# Fitting an antibody Fv to a small phage T4 protein

A phenylalanine at the end of an arginine-rich helix was the landmark of this site. The target was the uncharacterized 8.1 kDa protein from the rIIA-Gp60 intergenic region of Enterobacteria phage T4, and the binder was an antibody Fv. All structures here were modelled, and every call of stronger or weaker binding was a prediction from those models, not a measurement.

Target sequence: MKSYKVNLELFDKAVHREYRIIQRFFDMGEAEEFKTRFKDIRDKIQSDTATKDELLEVAEVIKRNMN

Starting Fv: VH: EVQLVESGGGLVQPGGSLRLSCAASGFTLSDDSNNWVRQAPGKGLEWVGEIGPEDLKGTTHYAESVKGRFTISRDDSKNSLYLQMNSLKTEDTAVYYCARDNLGSRYSEDPEFGMDPWGQGTTVTVSS VL: DIVMTQTPLSLSVTPGQPASISCKSSQSLDDDYGDGGLNWVLQKPGQSPQRLIYEVSNRASGVPDRFSGSGSGTDFTLKISRVEAEDVGVYYCMQDSKQHTFGQGTKLEIK

Backbone model:
């Protein structure tokens, strides 16, 4: 069961929407790359090891999808 | 209130063409994916095609049954969706609905999915 | 294409009794981020279709809580705990994981 941190909940909602968009409008290869990368970033957020650049990627995905 | 209103249906002979319109109010079409869905008389719902939001450059997809004959477009200045139907066949006879595909609305705290709203439908009859 | 198969295709229910509609997909609709791209749509007599449930189990705004959705993978169910007269119509499942596909519809009637 995922963490109930407010940022992770918002992250999971935004990533879910982005994945659905990539899957439906682009191709499975891009969807799989996105999924793999953002699973890795999610783990780093939970362990407080995400880089500044990775957190900026998260912010852009959230901005794009949760506005 | 959020609404979609279809128009342009009518009677046409096989091989003919028709253009359907769908006017949106209460929301901006280019923020979401938008769909055409049809229902032949006495039959179930059949997806026809979609056009994606503007940030995806309006990418389109079509059901195999209409690919190459139908074209979906959007006019953002009129907040309207169109379905151009060419080379019509009798099996294209149906009520045609437009529907917003709510991709987890970008303006909502809780994203929702699925088709909402639907228009009232416009009837296309393809007959000799 | 993902094929959606509904059973039964027709239901006749006494008011106040429960109803259950099954929907099976030819491919898994699971994803890693949510319950999956399975929706239920209701078309009442003489009306346009309306969204009932999205993402397997989430009721659309204004849908009574006597409607519930469940399932995963390829097997999904819509339940109505107590059927009322206004529930008559045709119920469609619809997948939106890859483009869109509707089931054949289930016509619900009151005895």
């Amino acid at each position: 069961m995922k963490s109930y941190k407010v940022n992770l909940e918002l992250f999971d909602k935004a990533v879910h929407r982005e994945y659905r968009i990539i899957q439906r409008f682009f191709d499975m290869g891009e969807a799989e790359e996105f999924k793999t990368r953002f699973k890795d970033i999610r783990d780093k957020i939970q362990s407080d090891t995400a880089t500044k650049d990775e957190l900026l990627e998260v912010a852009e995905v959230i901005k794009r999808n949760m506005n | 209130e959020v609404q979609l209103v279809e128009s342009g249906g009518g009677l046409v002979q096989p091989g003919g063409s028709l253009r359907l319109s769908c006017a949106a109010s209460g929301f901006t079409l280019s923020d979401d994916s938008n769909n055409w869905v049809r229902q032949a008389p006495g039959k179930g719902l059949e997806w026809v095609g979609e056009i994606g939001p503007e940030d995806l450059k309006g990418t389109t997809h079509y059901a195999e049954s209409v690919k190459g004959r139908f074209t979906i477009s959007r006019d953002d200045s009129k907040n309207s969706l169109y379905l151009q139907m060419n080379s019509l066949k009798t099996e294209d006879t149906a009520v045609y609905y437009c529907a917003r595909d709510n991709l987890g609305s970008r303006y909502s705290e809780d994203p929702e999915f699925g088709m909402d709203p639907w228009g009232q439908g416009t009837t296309v009859t393809v007959s000799s | 294409d993902i094929v959606m198969t509904q059973t039964p295709l027709s239901l006749s229910v006494t008011p106040g009794q429960p109803a259950s509609i099954s929907c099976k997909s030819s491919q898994s609709l699971d994803d890693d981020y949510g319950d999956g791209g399975l929706n239920w749509v209701l078309q009442k007599p003489g009306q346009s279709p309306q969204r009932l449930i999205y993402e397997v189990s989430n009721r659309a705004s204004g849908v009574p809580d006597r409607f519930s959705g469940s399932g995963s993978g390829t097997d999904f169910t819509l339940k109505i705990s107590r059927v009322e007269a206004e529930d008559v119509g045709v119920y469609y499942c619809m997948q939106d994981s890859k483009q869109h596909t509707f089931g054949q519809g289930t016509k619900l009637e009151i005895k």

Numbering runs sequentially along each chain, and binder residues are marked VH or VL.

At the start, VH Ser33, Glu50, Pro53, Leu56 and His61 surrounded that landmark, target Phe25. VH Glu50 and Asp101 formed salt bridges with target Arg24, while VL Glu55 and Asp96 paired with target Arg20. CDR-H3 ran past target Lys13 and Arg17, and CDR-L1 reached target His16, Tyr19, Lys35 and Lys39. Each mutant was compared with its parent, the best design up to that point.

## 1. VH Ser33 to Gly and VH Phe113 to Leu

Predicted binding was about the same with these smaller residues. VH Gly33 gave up the serine's contact with target Phe25, and VH Leu113 only grazed target Arg17 and Arg20, whereas the phenylalanine had rested against His16 and Arg20. New packing of VH Leu103 against target Arg24 and Phe25 may have compensated. The starting design remained the parent.

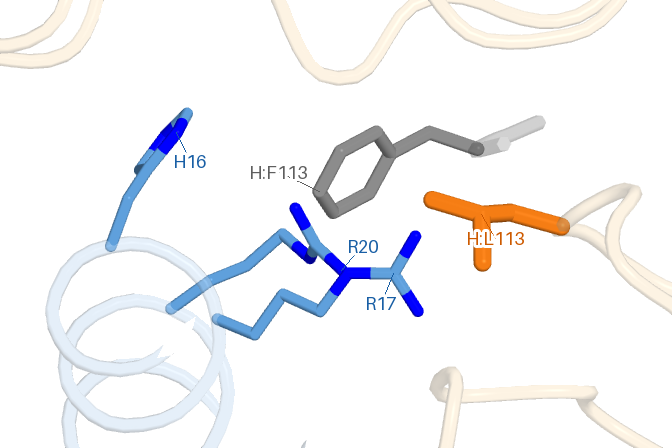
VH Phe113 to Leu beside target His16, Arg17 and Arg20, with the old side chain gray, the new one orange and target residues blue. In every panel, a dashed line is a polar contact in that particular model; the discussion ignores those that don't recur across predictions.

## 2. VH Pro111 to Ser and VL Asp96 to Gln

This mutant was expected to be a weaker binder and was dropped. In the parent, VH Pro111 lay against target Lys13 and VL Asp96 paired with target Arg20. Neutral glutamine cannot form that salt bridge, a plausible cost, but the mutant could not be placed reliably and the proline replacement may also have mattered.

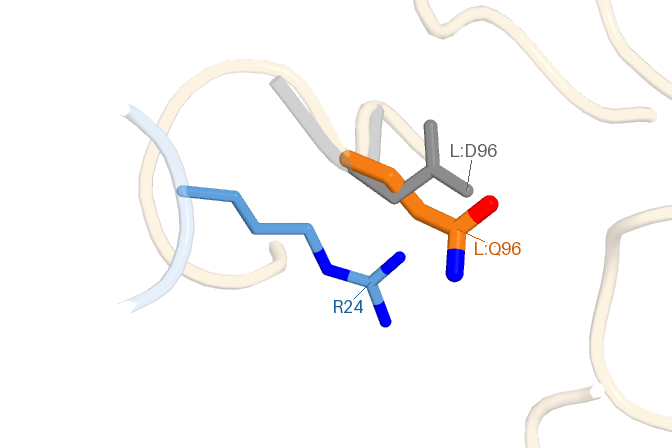
VL Asp96 to Gln near target Arg24, with the parent overlaid on the mutant's pose.

## 3. VH Ser105 to His and VH Arg106 to Asp

Predicted binding was weaker, so the parent stayed. VH Ser105 had only brushed target Asn65. VH Arg106 had leaned on target Arg17 despite their shared charge, and made a backbone hydrogen bond with target Asn67. An acid might seem a better neighbour for Arg17, and with no dependable model of the mutant complex, the result went unexplained.

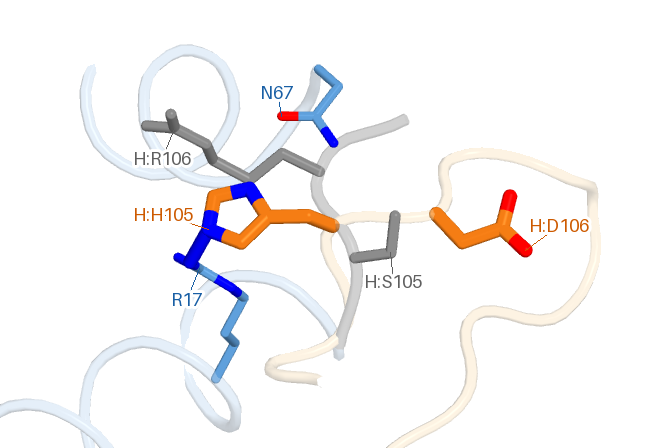
VH Ser105 to His and Arg106 to Asp near target Arg17 and Asn67, with the parent superimposed.

## 4. VH Arg106 to Gln and VL Asp32 to Gln

The two glutamines weakened predicted binding and were not kept. VL Asp32 had formed salt bridges with target Lys35 and Lys39, which an amide cannot reproduce, and VH Arg106 had touched target Arg17 and Asn67. Either replacement could have been responsible, and the new binding geometry was uncertain.

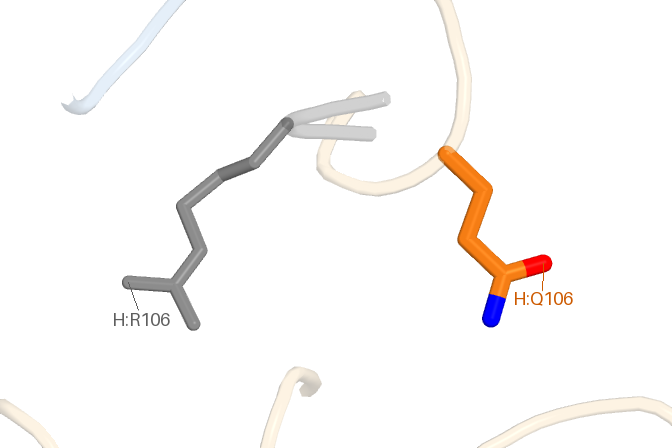
VH Arg106 to Gln with the parent overlaid and no target residue near enough to draw.

## 5. VL Gly34 to Ser and VL Glu55 to Trp

A weaker binder was predicted here, leaving the parent in place. VL Gly34 had sat at the edge of target His16, and VL Glu55 had paired with target Arg20. A bulky indole may have fitted poorly in this polar spot, although no trustworthy pose emerged to show it.

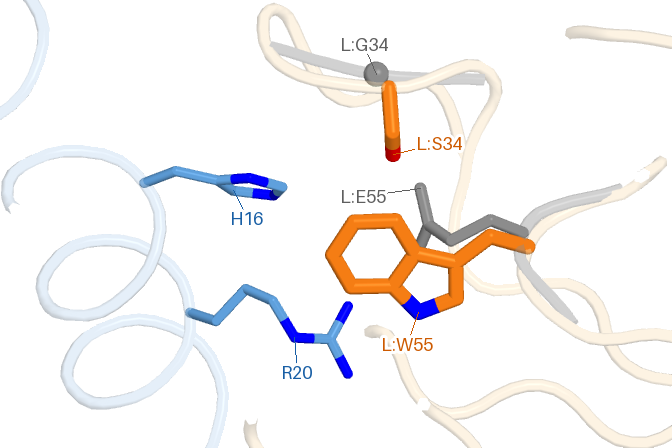
VL Gly34 to Ser and Glu55 to Trp by target His16 and Arg20, with the parent superimposed.

## 6. VL Gly34 to Gln and VL Glu55 to His

Different residues at the same positions left predicted binding roughly unchanged, and the parent was retained. Histidine also removed the acid facing target Arg20, so losing that salt bridge could hardly be the whole explanation for mutant 5. Side-chain size or the residue at VL 34 may have made the difference, but this complex was also too uncertain to interpret.

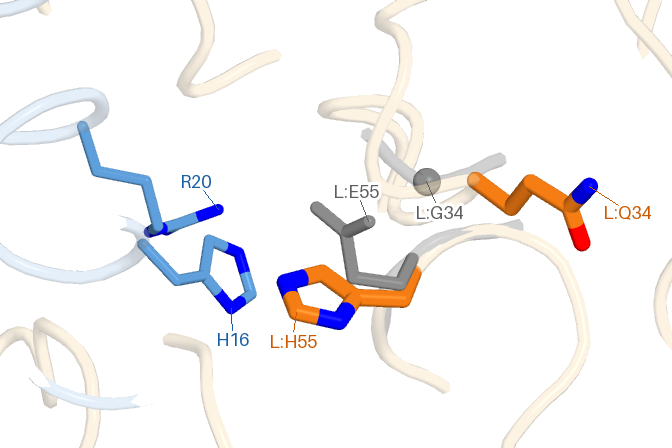
VL Gly34 to Gln and Glu55 to His by target His16 and Arg20, with the parent overlaid.

## 7. VH Asp101 to Glu and VH Glu109 to Trp

Predicted binding came out weaker, and both replacements were discarded. VH Asp101 had formed a salt bridge with target Arg24, while VH Glu109 had skimmed target Lys13 and Met66. Lengthening the first acid could have upset its geometry, and swapping the second for tryptophan removed negative charge near a basic surface. Without a reliable pose, both ideas remained guesses.

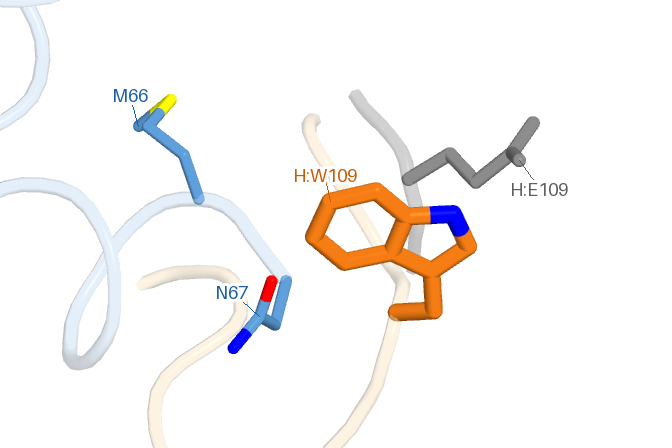
VH Glu109 to Trp near target Met66 and Asn67, with the parent laid onto the new pose.

## 8. VH Glu50 to Phe and VH Tyr107 to Lys

This mutant was expected to bind about as well as the parent, which it did not displace. VH Glu50 had paired with target Arg24 and touched Phe25, while VH Tyr107 had scarcely reached target Asn67. Aromatic packing might have offset the lost salt bridge, but the model gave no firm placement to support that.

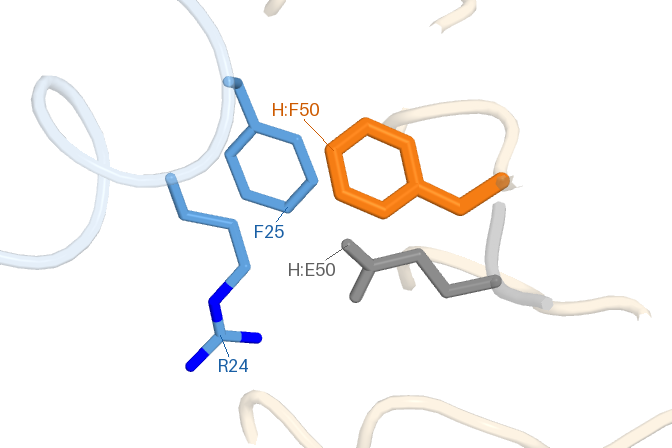
VH Glu50 to Phe alongside target Arg24 and Phe25.

## 9. VH Ser105 to Trp and VH Tyr107 to Thr

Predicted binding hardly moved, and neither replacement was carried forward. VH Trp105 settled against target Leu10, Lys13 and Met66, while VH Thr107 made no lasting contact. Meanwhile, the backbone hydrogen bonds from VH Gly104 to target Arg17 and from VH Arg106 to target Asn67 disappeared. The added packing seemed to be cancelled by losses elsewhere in the loop.

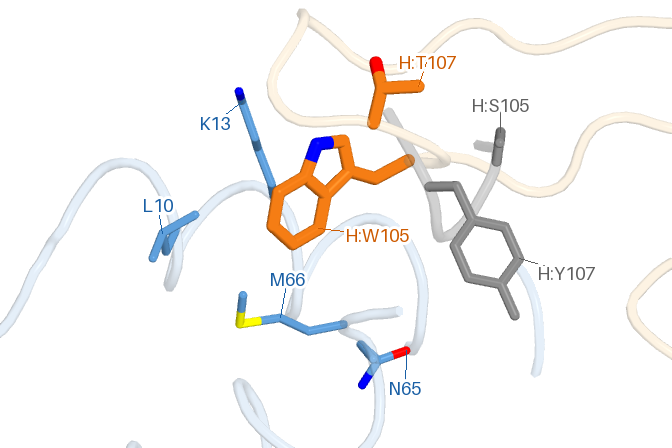
VH Ser105 to Trp and Tyr107 to Thr with target Leu10, Lys13, Asn65 and Met66, and the parent overlaid.

## 10. VH Leu103 to Trp and VH Gly104 to Trp

The adjacent tryptophans gave weaker predicted binding and were dropped. Both original residues had hydrogen-bonded to target Arg17 through their backbones, and VH Leu103 had also packed against target Ile21. A stretch lying so close to the helix probably had little room for two large rings, though the mutant's own contacts could not be established.

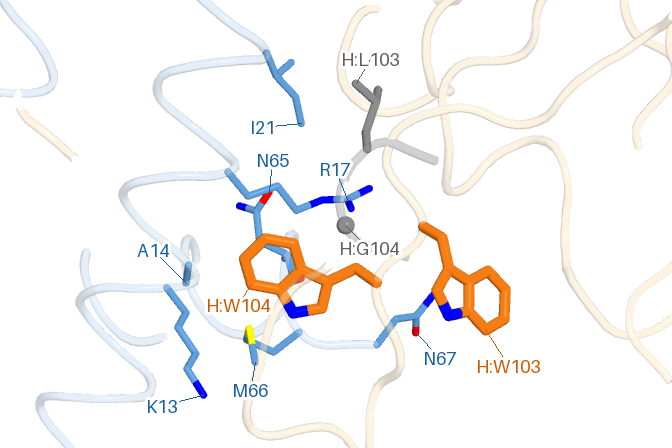
VH Leu103 to Trp and Gly104 to Trp among target residues including Lys13, Arg17, Ile21 and Met66.

## 11. VL Tyr33 to Phe and VL Lys98 to Arg

Predicted binding was stronger, and this mutant became the parent. VL Phe33 kept the tyrosine's contacts with target Val15, His16, Tyr19 and Lys35, and added Phe38 and Lys39. Losing the hydroxyl may have let the ring sit more snugly between the helices.

VL Lys98 had had no steady partner, whereas the arginine hydrogen-bonded to the backbone of target Gln23 and lay against Met28. VL Glu55 also engaged target His16, although VH Ser33 lost target Phe25 and VH Arg106 lost its bond to target Asn67. Both replacements added contacts, so the credit could not be assigned to one.

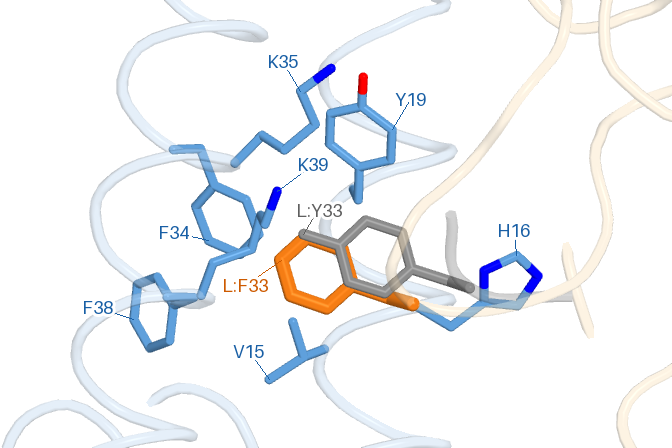
VL Tyr33 to Phe among target Val15, His16, Tyr19, Phe34, Lys35, Phe38 and Lys39.

## 12. VH Ser108 to Asp and VH Pro111 to Asp

These acids made no real difference to predicted binding, so mutant 11 stayed the parent. VH Asp108 lost the serine's faint contact with target Met66, and VH Asp111 only brushed target Lys13 and Met66. Neither formed a salt bridge, which suggested that negative charge without a well-placed partner offered little, even at this basic site.

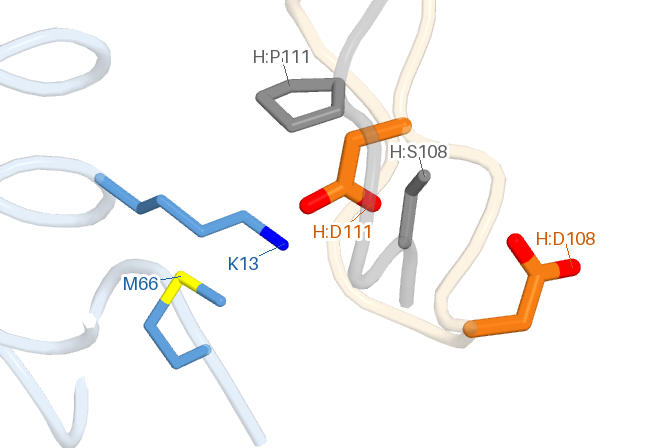
VH Ser108 to Asp and Pro111 to Asp near target Lys13 and Met66.

## 13. VH Phe113 to Leu and VL Asp31 to Arg

The result was expected to be a weaker binder and was set aside. VL Asp31 had hydrogen-bonded to target His16. The arginine bonded to target Gln23 instead, but brought its positive charge close to Arg20 and Arg24. VH Leu113 kept contact with target Arg20 while losing His16, and VL Glu55 let go of that histidine too. Since VH Leu113 had been tolerated in mutant 1, albeit in another background, the arginine was the likelier cause.

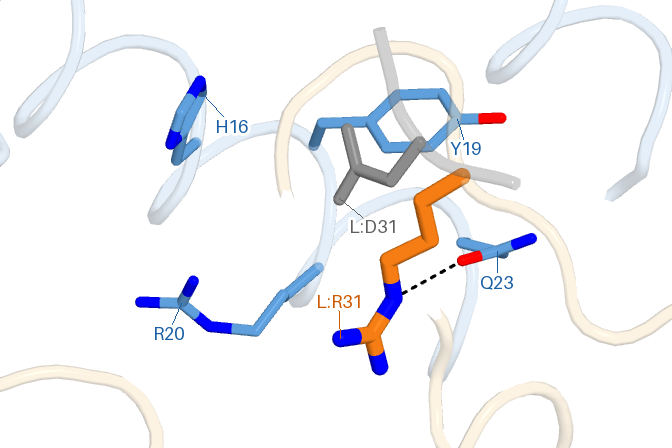
VL Asp31 to Arg with target His16, Tyr19, Arg20 and Gln23.

## 14. VH Pro53 to Trp and VL Gln99 to Tyr

Predicted binding was probably weaker, and the parent was kept. VH Trp53 preserved the proline's contact with target Phe25 and also reached Ile21, while VL Tyr99 stayed as marginal to target Arg24 as the glutamine had been. The contacts did not explain a decline.

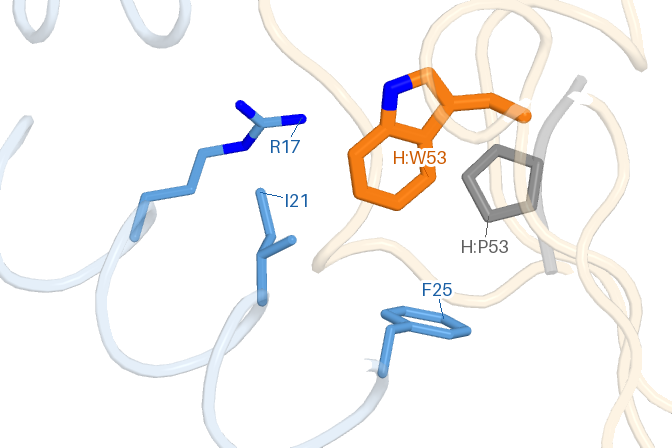
VH Pro53 to Trp next to target Arg17, Ile21 and Phe25.

## 15. VL Ser97 to Asp and VL His100 to Pro

This pair strengthened predicted binding and was carried forward. Both original CDR-L3 residues had made only glancing contact. VL Asp97 now formed a salt bridge with target Arg20 and a backbone-to-backbone hydrogen bond with Arg24, while VL Pro100 rested against that same Arg24.

VH Asn35 gained a hydrogen bond to target Arg24 as well, though VH Gly104 lost its bond to target Arg17. Unlike the acids of mutant 12, this aspartate found a charged partner. That plausibly helped, but so might the proline's restraint on the loop.

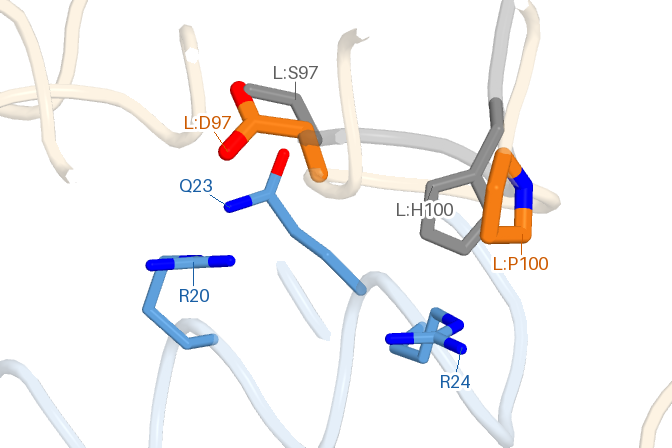
VL Ser97 to Asp and His100 to Pro beside target Arg20, Gln23 and Arg24.

## 16. VL Phe33 to Tyr and VL Asp97 to Ser

Restoring these starting residues made predicted binding weaker, so mutant 15 remained the parent. VL Tyr33 no longer reached target Phe38 or Lys39, and VL Ser97 lost both the salt bridge to target Arg20 and the backbone bond to Arg24. This supported the value of VL Phe33 and Asp97 as a pair, without separating their contributions.

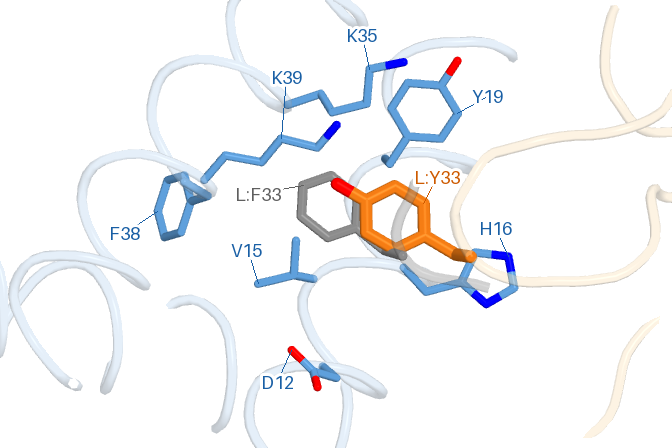
VL Phe33 to Tyr among target Asp12, Val15, His16, Tyr19, Lys35, Phe38 and Lys39.

## 17. VH Arg106 to Asp and VL Pro100 to Glu

This mutant was expected to be a slightly stronger binder, and both replacements were kept. VL Glu100 exchanged the proline's packing for a salt bridge with target Arg24, which also gained a hydrogen bond from VH Ser33 while losing the one from VH Asn35.

VH Arg106 had lain against target Arg64 in this parent, whereas the aspartate only grazed Asn67. Nearby, VH Gly104 regained its bond to target Arg17, and VH Tyr107 packed against that arginine. The new salt bridge was an attractive explanation, particularly as VH Asp106 had been part of a predicted loss in mutant 3, but neither replacement was tested alone.

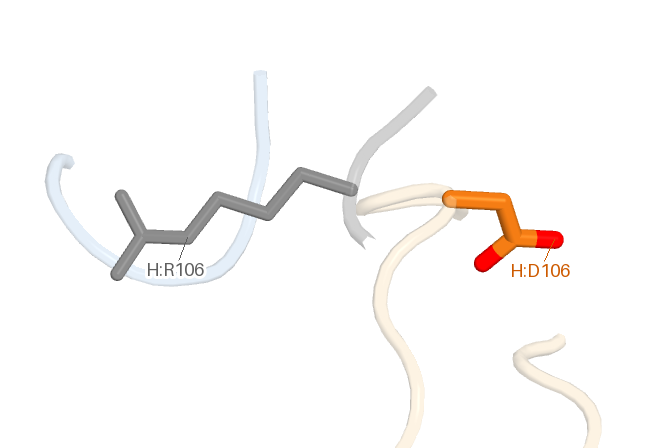
VH Arg106 to Asp with the parent superimposed and no target residue within drawing range.

## The final design and what the target favored

Mutant 17 was the best design overall. Its predicted binding was far stronger than that of the starting Fv, although confidence in its modelled interface was only moderate. Relative to the start, it carried VH Arg106 to Asp together with VL Tyr33 to Phe, Ser97 to Asp, Lys98 to Arg and His100 to Glu.

Final Fv: VH: EVQLVESGGGLVQPGGSLRLSCAASGFTLSDDSNNWVRQAPGKGLEWVGEIGPEDLKGTTHYAESVKGRFTISRDDSKNSLYLQMNSLKTEDTAVYYCARDNLGSDYSEDPEFGMDPWGQGTTVTVSS VL: DIVMTQTPLSLSVTPGQPASISCKSSQSLDDDFGDGGLNWVLQKPGQSPQRLIYEVSNRASGVPDRFSGSGSGTDFTLKISRVEAEDVGVYYCMQDDRQETFGQGTKLEIK

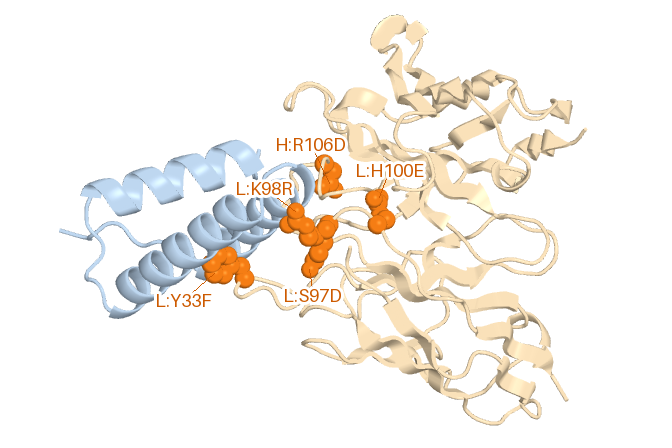
The whole final complex, with the target pale blue, the binder pale orange and side chains that differ from the start as orange spheres.

The predictions favored acids placed directly against target Arg20 and Arg24. In the final model, VL Glu55, Asp96 and Asp97 served the first, while VH Glu50, VH Asp101 and VL Glu100 served the second. Not every acid appeared essential, since VH Glu50 and VL Glu55 were each replaced in a mutant with little predicted change.

Around this charged centre, the favored design used mostly nonpolar packing. VH Pro53, Leu56, His61 and Leu103 enclosed target Phe25, and a phenylalanine at VL 33 met target Val15, His16 and Phe38. VL Asp31 supplied a hydrogen bond to target His16, and the long VL Arg98 reached target Met28 and the backbone of Gln23.

Because replacements always came in pairs, the warnings were inferences. The predictions argued against positive charge at VL 31, neutralizing VL Asp32 or Asp96, and tryptophan at VL 55 or at VH 103 and 104, where the backbone held target Arg17. Extra bulk or unpaired acids at the edge of CDR-H3 brought no predicted gain. What the models favored was close aromatic packing from CDR-L1 and well-placed acids from CDR-L3.